Student: The target is PCC1, a subunit of the EKC/KEOPS complex of Saccharomyces cerevisiae, with this sequence: MTSKREKSLDHTLELKIPFETERQATIATKVLSPDPILKPQDFQVDYSSEKNVMLVQFRSIDDRVLRVGVSSIIDSIKTIVEAMDVLS

The starting binder is an antibody Fv: VH: QVQLVQSGAEVKKPGSSVKVSCKASGGTSKAYAISWVRQAPGQGLEYLGYILIILGRTRYNQKFKGRVTITADKSTSTAYMELSSLRSEDTAVYYCARSLIFDEDGNYFDYWGQGTMVTVSS VL: DVVMTQSPLSLPVTLGQPASISCRSSQSLDDSDDDNNLYWFQQRPGQSPRRLIYKISNLDSGVPDRFSGSGSGTDFTLKISRVEAEDVGVYYCMQANILSATFGQGTKLEIK

Predicted starting complex, target first:
Amino acid sequence: MTSKREKSLDHTLELKIPFETERQATIATKVLSPDPILKPQDFQVDYSSEKNVMLVQFRSIDDRVLRVGVSSIIDSIKTIVEAMDVLS
Amino acid sequence: QVQLVQSGAEVKKPGSSVKVSCKASGGTSKAYAISWVRQAPGQGLEYLGYILIILGRTRYNQKFKGRVTITADKSTSTAYMELSSLRSEDTAVYYCARSLIFDEDGNYFDYWGQGTMVTVSS
Amino acid sequence: DVVMTQSPLSLPVTLGQPASISCRSSQSLDDSDDDNNLYWFQQRPGQSPRRLIYKISNLDSGVPDRFSGSGSGTDFTLKISRVEAEDVGVYYCMQANILSATFGQGTKLEIK
Repeated sequence: MTSKREKSLDHTLELKIPFETERQATIATKVLSPDPILKPQDFQVDYSSEKNVMLVQFRSIDDRVLRVGVSSIIDSIKTIVEAMDVLS
Repeated sequence: QVQLVQSGAEVKKPGSSVKVSCKASGGTSKAYAISWVRQAPGQGLEYLGYILIILGRTRYNQKFKGRVTITADKSTSTAYMELSSLRSEDTAVYYCARSLIFDEDGNYFDYWGQGTMVTVSS
Repeated sequence: DVVMTQSPLSLPVTLGQPASISCRSSQSLDDSDDDNNLYWFQQRPGQSPRRLIYKISNLDSGVPDRFSGSGSGTDFTLKISRVEAEDVGVYYCMQANILSATFGQGTKLEIK
């Protein structure tokens, strides 16, 4: 039923990022969640949190797109963690 | 200590665009959001959206999504608000305000800029 | 979207008398996990808004203790125990969290 042109997002990665508090995980999740992906048919990211852990689920068409997307989001997470550490 | 300084007043014609700046100085953190709020003459406060400067992440009031664009220059700690397709109803004072969204106390809108008058007239 | 409704919209008060301003939200603010809370601002004539109260009841630095905030759920109140001449201006409640912010219509406080 689905056409051959519908891309498969079968290259995946999952990160579980613990924060010191449940509030920190919630804030990080909400800060990152609204960033729209330019090519959602090629790369998707889902954020959620439970207790003090943020779950980040990546799905991509290939390993190159996955690496670029993951690297970018890891840089954003590093920035958030550094901001939280300076304030705490 | 913390100071938000906005660009000067603007007079614009209908159909054009305006870009207002807000430079943040002072304080000990660069991990803050700059929010934009406007106030038409004799009217109340209306929220437009924000940018988290260190990440460049934005959120917009849906009423203005499509006409407002908020950007930042991390190196100068300056946020910009651009409103396009101006109409006479967009005549207002435009304020920026700061929020420390990573702070434990959730300090929202704790400092405000001086305001920028934007007048849209033929 | 959360709608914030203030009453009254105009509040003439005699000097030295108490004043009370009501703010009602269209949705409960009790269940926020990202500090979705109620704030109060004062705007004196010709000036930028100034935060008075954050997180329902906490007075901002430099705000006189004659101001107080209270409430929960959908109903919130700003009180001034004894109105002074410097209190003239417009008062706004605001709901805010990391996702959004919404202001009430404002209450104009005047000395009669």

Where does it sit?

Tutor: On two helical stretches, roughly R23 to L32 and S76 to L87, and the adjoining loops. The site mixes hydrophobic side chains with charged ones such as R23 and K30. Every structure and outcome here is computed, not measured. Binder residues carry H: or L: for the heavy or light chain, target residues have no prefix, and numbering runs sequentially along each chain. Each mutant is compared with the working design, meaning the best so far.

Student: Would H:L55H/L:L99W outcompete the starting design for the target?

Tutor: Plausibly not; they are predicted to be evenly matched. The histidine keeps leucine's contacts with S76, T79 and I80 and adds a hydrogen bond to S76. The tryptophan rests on K30 as its predecessor does, so the extra bulk finds no new partner.

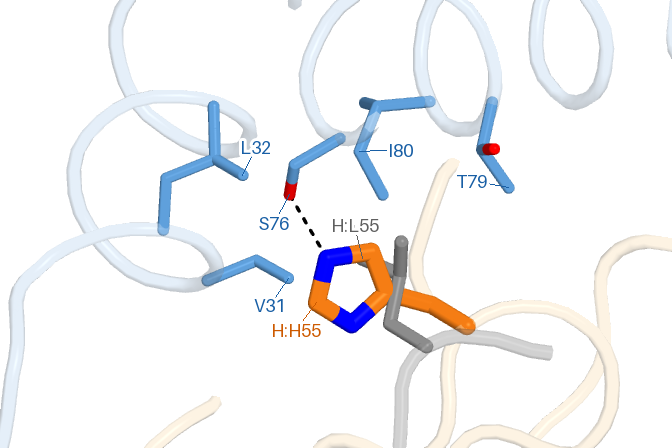
H:L55H near S76, T79 and I80, with the old side chain gray, the new one orange and target residues blue. Each close-up shows one of several predicted models, with close polar atoms joined by dashes; the text goes by what most predictions agree on, which may be fewer bonds.

Student: Does L:D33Q/L:I98W push affinity up or down?

Tutor: Down, by prediction. L:Q33 gains a hydrogen bond from its backbone to K30, and L:W98 covers K30 and V31 like the isoleucine. However, H:R59 and L:D34 lose contacts with K30. The large ring may crowd this patch, though either swap could be responsible.

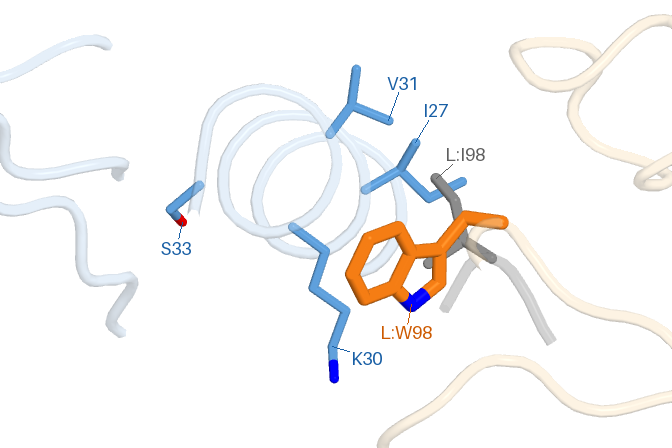
L:I98W beside I27, K30 and V31.

Student: Would L:D34Y/L:L99Y help or hurt the interaction?

Tutor: Neither, really, in the model. L:Y34 trades aspartate's salt bridge with K30 for hydrogen bonds to E22 and T26 and packing around them, while L:Y99 stays on K30. L:D35 also loses its salt bridge with R23, so gains and losses may cancel.

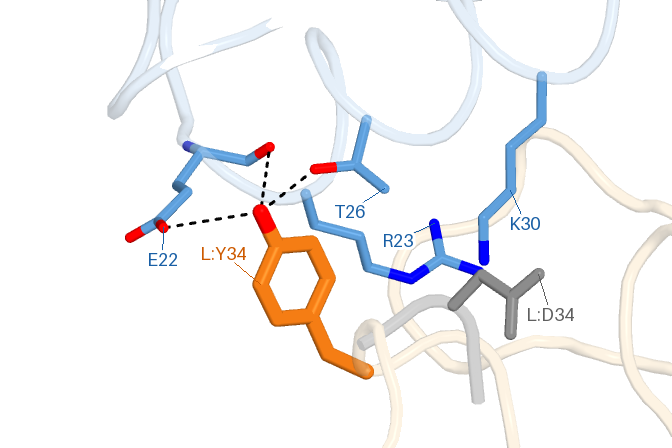
L:D34Y with E22, R23, T26 and K30.

Student: Would H:G106N/L:I56T beat the working design?

Tutor: Plausibly not; their computed binding is similar. The asparagine hydrogen-bonds to R23, which glycine only grazes, and light position 56 stays off the target. An exposed hydrogen bond often earns little, because it replaces bonds to water.

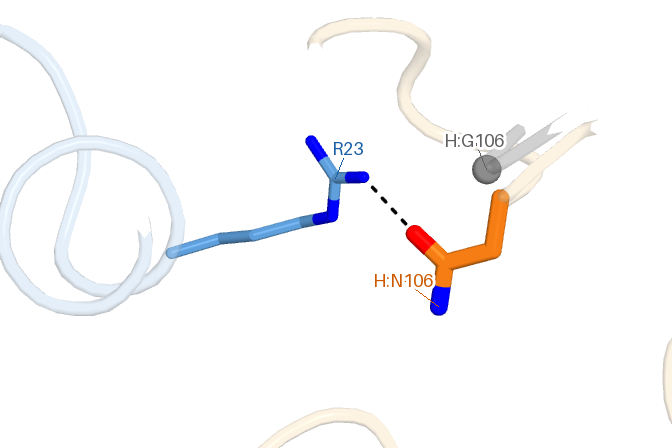
H:G106N next to R23.

Student: What is your opinion on H:L55I/L:D35N: affinity up or down?

Tutor: Neither direction, the prediction suggests. H:I55 holds T79 and I80 but lets go of S76. L:N35 lies against R23 without aspartate's salt bridge, so that charge pair seems dispensable here. The starting design stays.

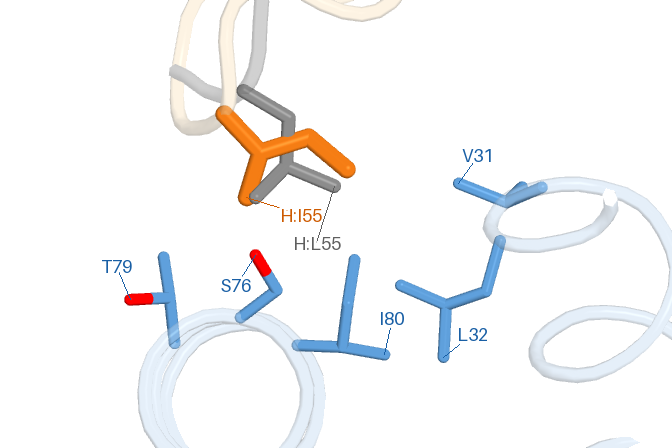
H:L55I facing S76, T79 and I80.

Student: Would H:F102L/L:D33K help or hurt?

Tutor: It is predicted to help, and becomes the working design. Phenylalanine touches I27, V31, I80, A83 and M84, whereas leucine keeps only M84. Meanwhile H:E104 gains a hydrogen bond to T21 and packing on T21 and Q24. L:K33 bonds through its backbone to K30, which the aspartate hardly reaches. Perhaps the smaller residue at 102 lets its loop settle differently, but the swaps share the credit.

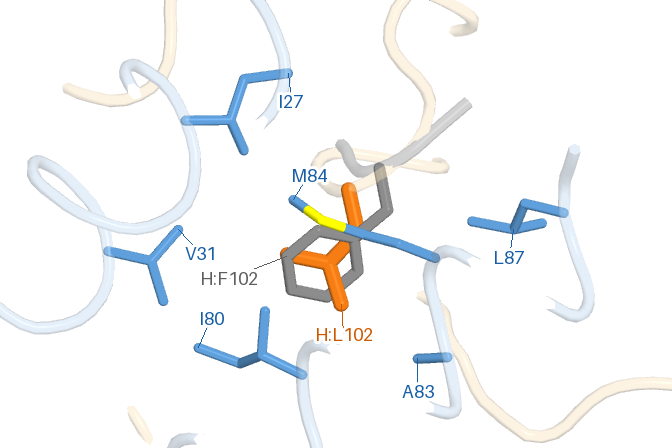
H:F102L among I27, V31, I80, A83 and M84.

Student: Would H:E104A/L:D35W outcompete this new working design?

Tutor: Plausibly not; the model has them level. Alanine gives up glutamate's contacts with T21 and Q24 but retains the backbone bond to R23. Tryptophan packs against R23 and T26, where aspartate now makes little contact, and may offset the loss.

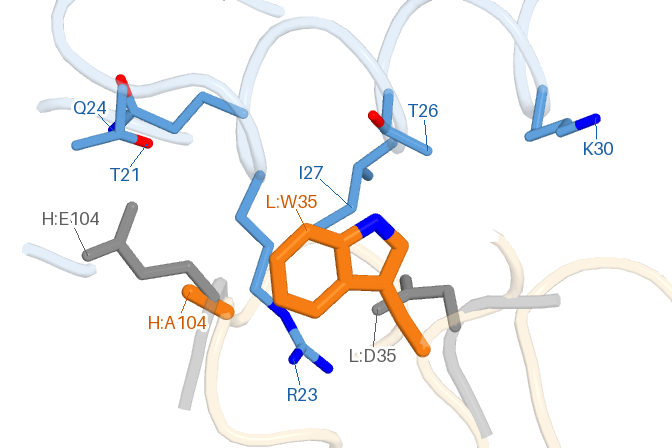
H:E104A and L:D35W around T21, R23, Q24 and T26.

Student: Which way does H:L100M/L:N37E move affinity?

Tutor: Neither way, as computed. L:E37 turns a glancing contact with R23 into a salt bridge, and H:M100 just brushes L87, where leucine has no steady contact. Against that, H:A31 comes off A83 and H:L102 off M84.

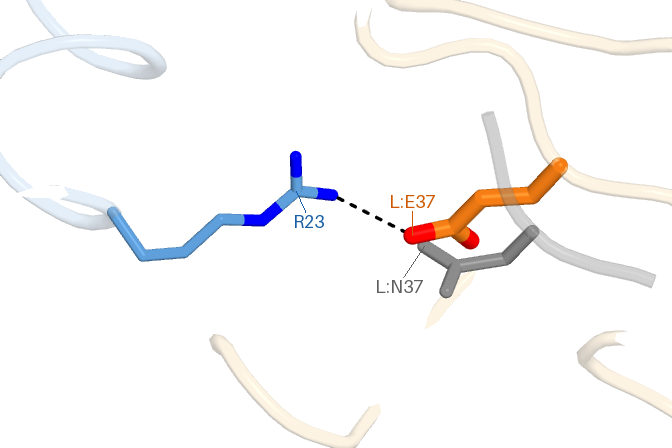
L:N37E alongside R23.

Student: Does H:R59Y/H:L102V help or hurt binding?

Tutor: It is expected to hurt. Arginine hydrogen-bonds to the backbone of K30 and S33, while tyrosine finds no lasting partner. Valine contacts I27, I80 and A83 instead of M84, and the whole binder shifts. Losing the arginine's anchoring is a plausible cause, though the valine may contribute.

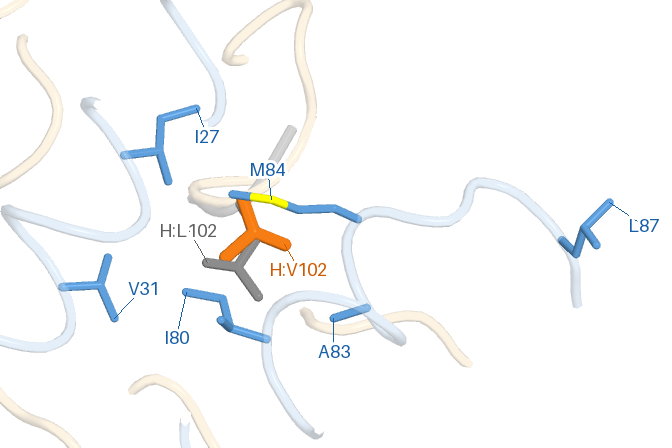
H:L102V with I27, I80, A83 and M84.

Student: Would H:I53L/H:L102F win against the working design?

Tutor: No, it is predicted to lose. Heavy position 53 has no steady target contact either way. Phenylalanine regains its broad hydrophobic packing, but H:E104 loses its hold on T21 and its packing on R23. That supports leucine at 102, although an indirect effect of H:I53L remains possible.

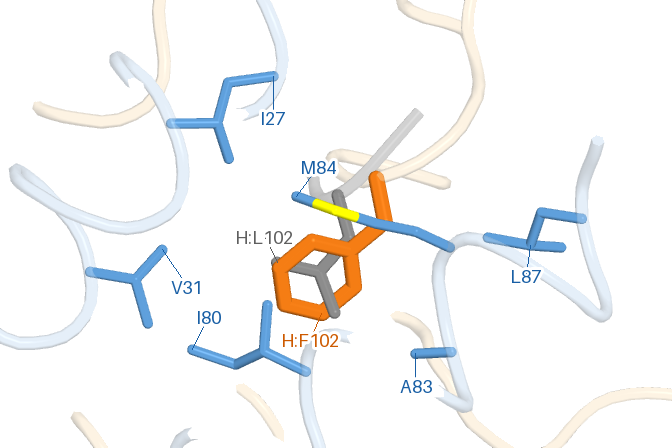
H:L102F amid I27, V31, I80, A83 and M84.

Student: Does H:I54L/L:K33Y send affinity up or down?

Tutor: Slightly up in the prediction, so both swaps carry forward. H:L54 sits on T79 just as isoleucine does, and L:Y33 only skims K30, without the backbone bond lysine makes. The contacts don't explain this small gain.

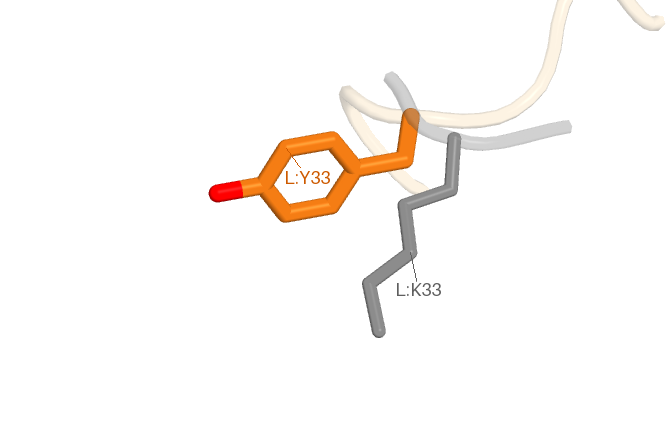
L:K33Y, with no target residue close enough to be drawn.

Student: Would L:D35L/L:I98V help or hurt the interaction?

Tutor: Help slightly, by the model, making this the working design. L:L35 exchanges a salt bridge with R23 for packing on R23, T26 and I27. L:V98 keeps K30 and V31 and adds I27, while L:Y33 settles onto T26 and K30. Arginine and lysine have long hydrocarbon stems, which may be why this charged helix accepts nonpolar neighbours.

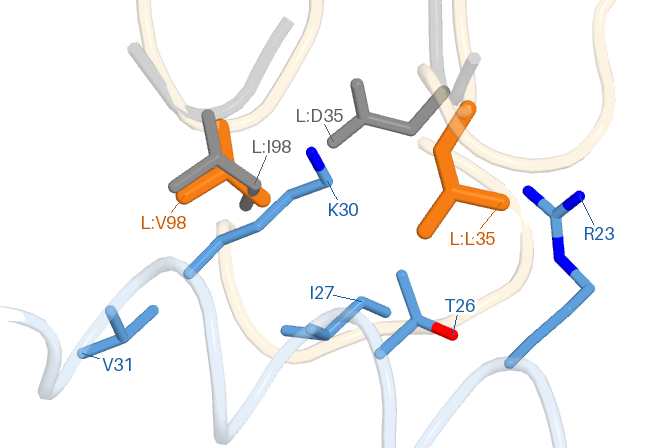
L:D35L and L:I98V along R23, T26, I27, K30 and V31.

Student: Would H:R57N/H:D103F outcompete it?

Tutor: No, the expectation is that it loses. Arginine bonds to the backbone of V31 and S33 and forms a salt bridge with the target's D35. Asparagine, shorter and neutral, keeps only the V31 bond. H:F103 packs against L87, which aspartate scarcely meets, but apparently that does not compensate.

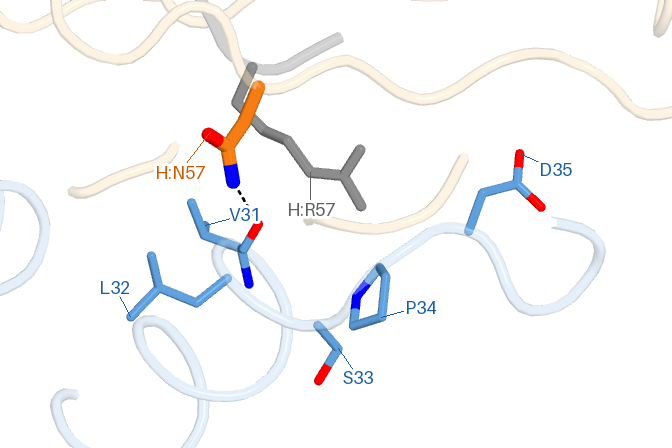
H:R57N near the target's V31, S33 and D35.

Student: How about H:E104M/L:L35D: does affinity rise or fall?

Tutor: Predicted affinity falls. Methionine lies along R23, Q24 and I27 but lacks glutamate's hydrogen bonds to T21 and R23. L:D35 gains a salt bridge with K30 and a backbone bond to R23, yet gives up leucine's packing on R23 and T26. The neutral H:E104A/L:D35W mutant supplies that packing, which may account for the difference.

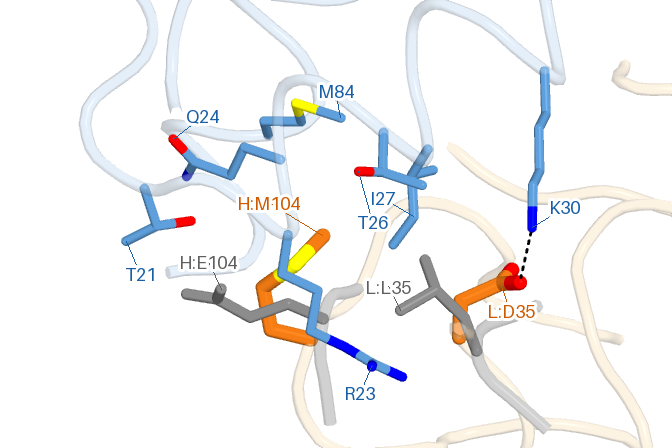
H:E104M and L:L35D with T21, R23, T26, I27 and K30.

Student: Would H:L55Q/H:E104H help or hurt?

Tutor: Hurt, and the predicted loss is large. Glutamine bonds to the backbone of T79 but abandons leucine's contact with I80, and histidine keeps R23 but loses T21. H:L54 also leaves T79, and H:R57 trades its bonds to V31 and S33 for one to L32. Disturbing both sides of the site at once may explain the size.

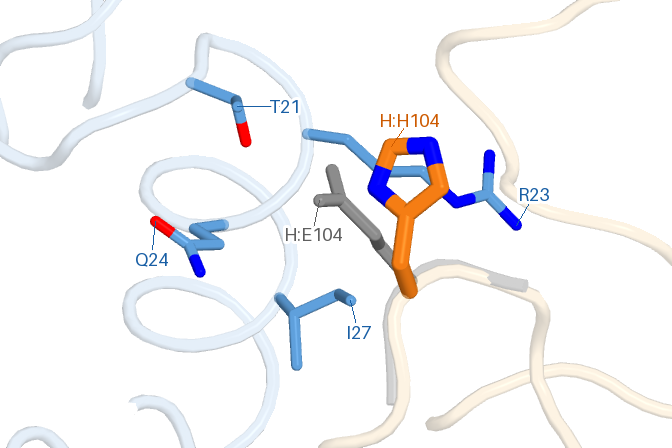
H:E104H beside T21, R23, Q24 and I27.

Student: Would H:R57M/H:L100I outcompete the working design?

Tutor: No, its modelled binding is weaker. Methionine rests on V31 and L32 but cannot supply arginine's hydrogen bonds or its salt bridge with the target's D35. H:I100 touches L87 as leucine does, so the loss of arginine is the likelier cause.

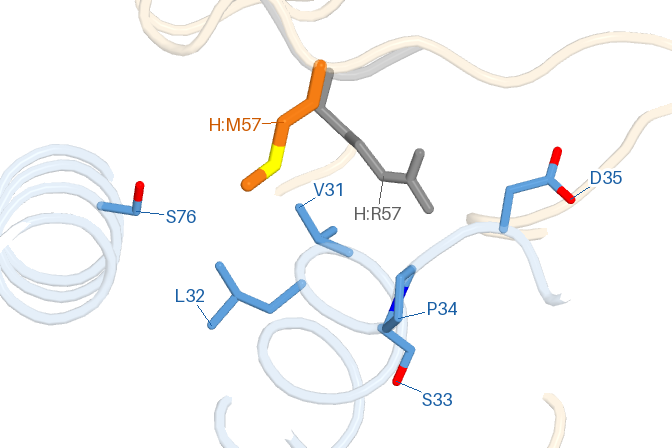
H:R57M by the target's V31, L32, S33 and D35.

Student: Which design ranks highest overall?

Tutor: The one carrying H:I54L/H:F102L/L:D33Y/L:D35L/L:I98V relative to the start. It is predicted to bind far better than the starting design, and its interface is modelled with confidence. Its sequence is: VH: QVQLVQSGAEVKKPGSSVKVSCKASGGTSKAYAISWVRQAPGQGLEYLGYILILLGRTRYNQKFKGRVTITADKSTSTAYMELSSLRSEDTAVYYCARSLILDEDGNYFDYWGQGTMVTVSS VL: DVVMTQSPLSLPVTLGQPASISCRSSQSLDDSYDLNNLYWFQQRPGQSPRRLIYKISNLDSGVPDRFSGSGSGTDFTLKISRVEAEDVGVYYCMQANVLSATFGQGTKLEIK

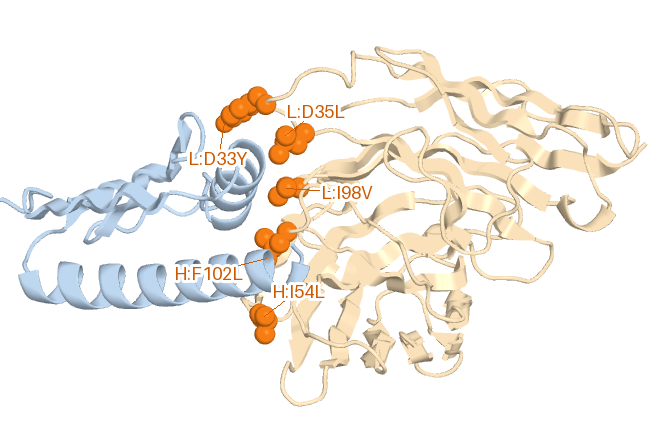
The whole final complex, with the target pale blue, the binder pale orange and side chains that differ from the start as orange spheres.

Student: So what does this target want from a binder?

Tutor: The predictions favor long, positive hydrogen-bond donors at H:R57 and H:R59, which reach the backbone around K30 to S33 and pair with the target's D35. Every mutant replacing either arginine ranks lower. Along the helix from R23 to V31, they lean toward uncharged packing from L:Y33, L:L35 and L:V98, and extra salt bridges there bring no clear benefit.

On the other helix, they favor modest aliphatic side chains: H:L54 and H:L55 around T79 and I80, H:A31 and H:L100 around A83 and L87, and H:L102 on M84. Leucine appears preferable to phenylalanine at 102 despite touching less. H:E104 secures the edge at T21 and R23, though alanine is tolerated there alongside L:D35W.

They argue against removing those arginines, placing large rings at heavy 102 or light 98, and giving up the T21 contact together with packing at light 35 or heavy 55. Because the swaps come in pairs, each single-position preference remains an inference.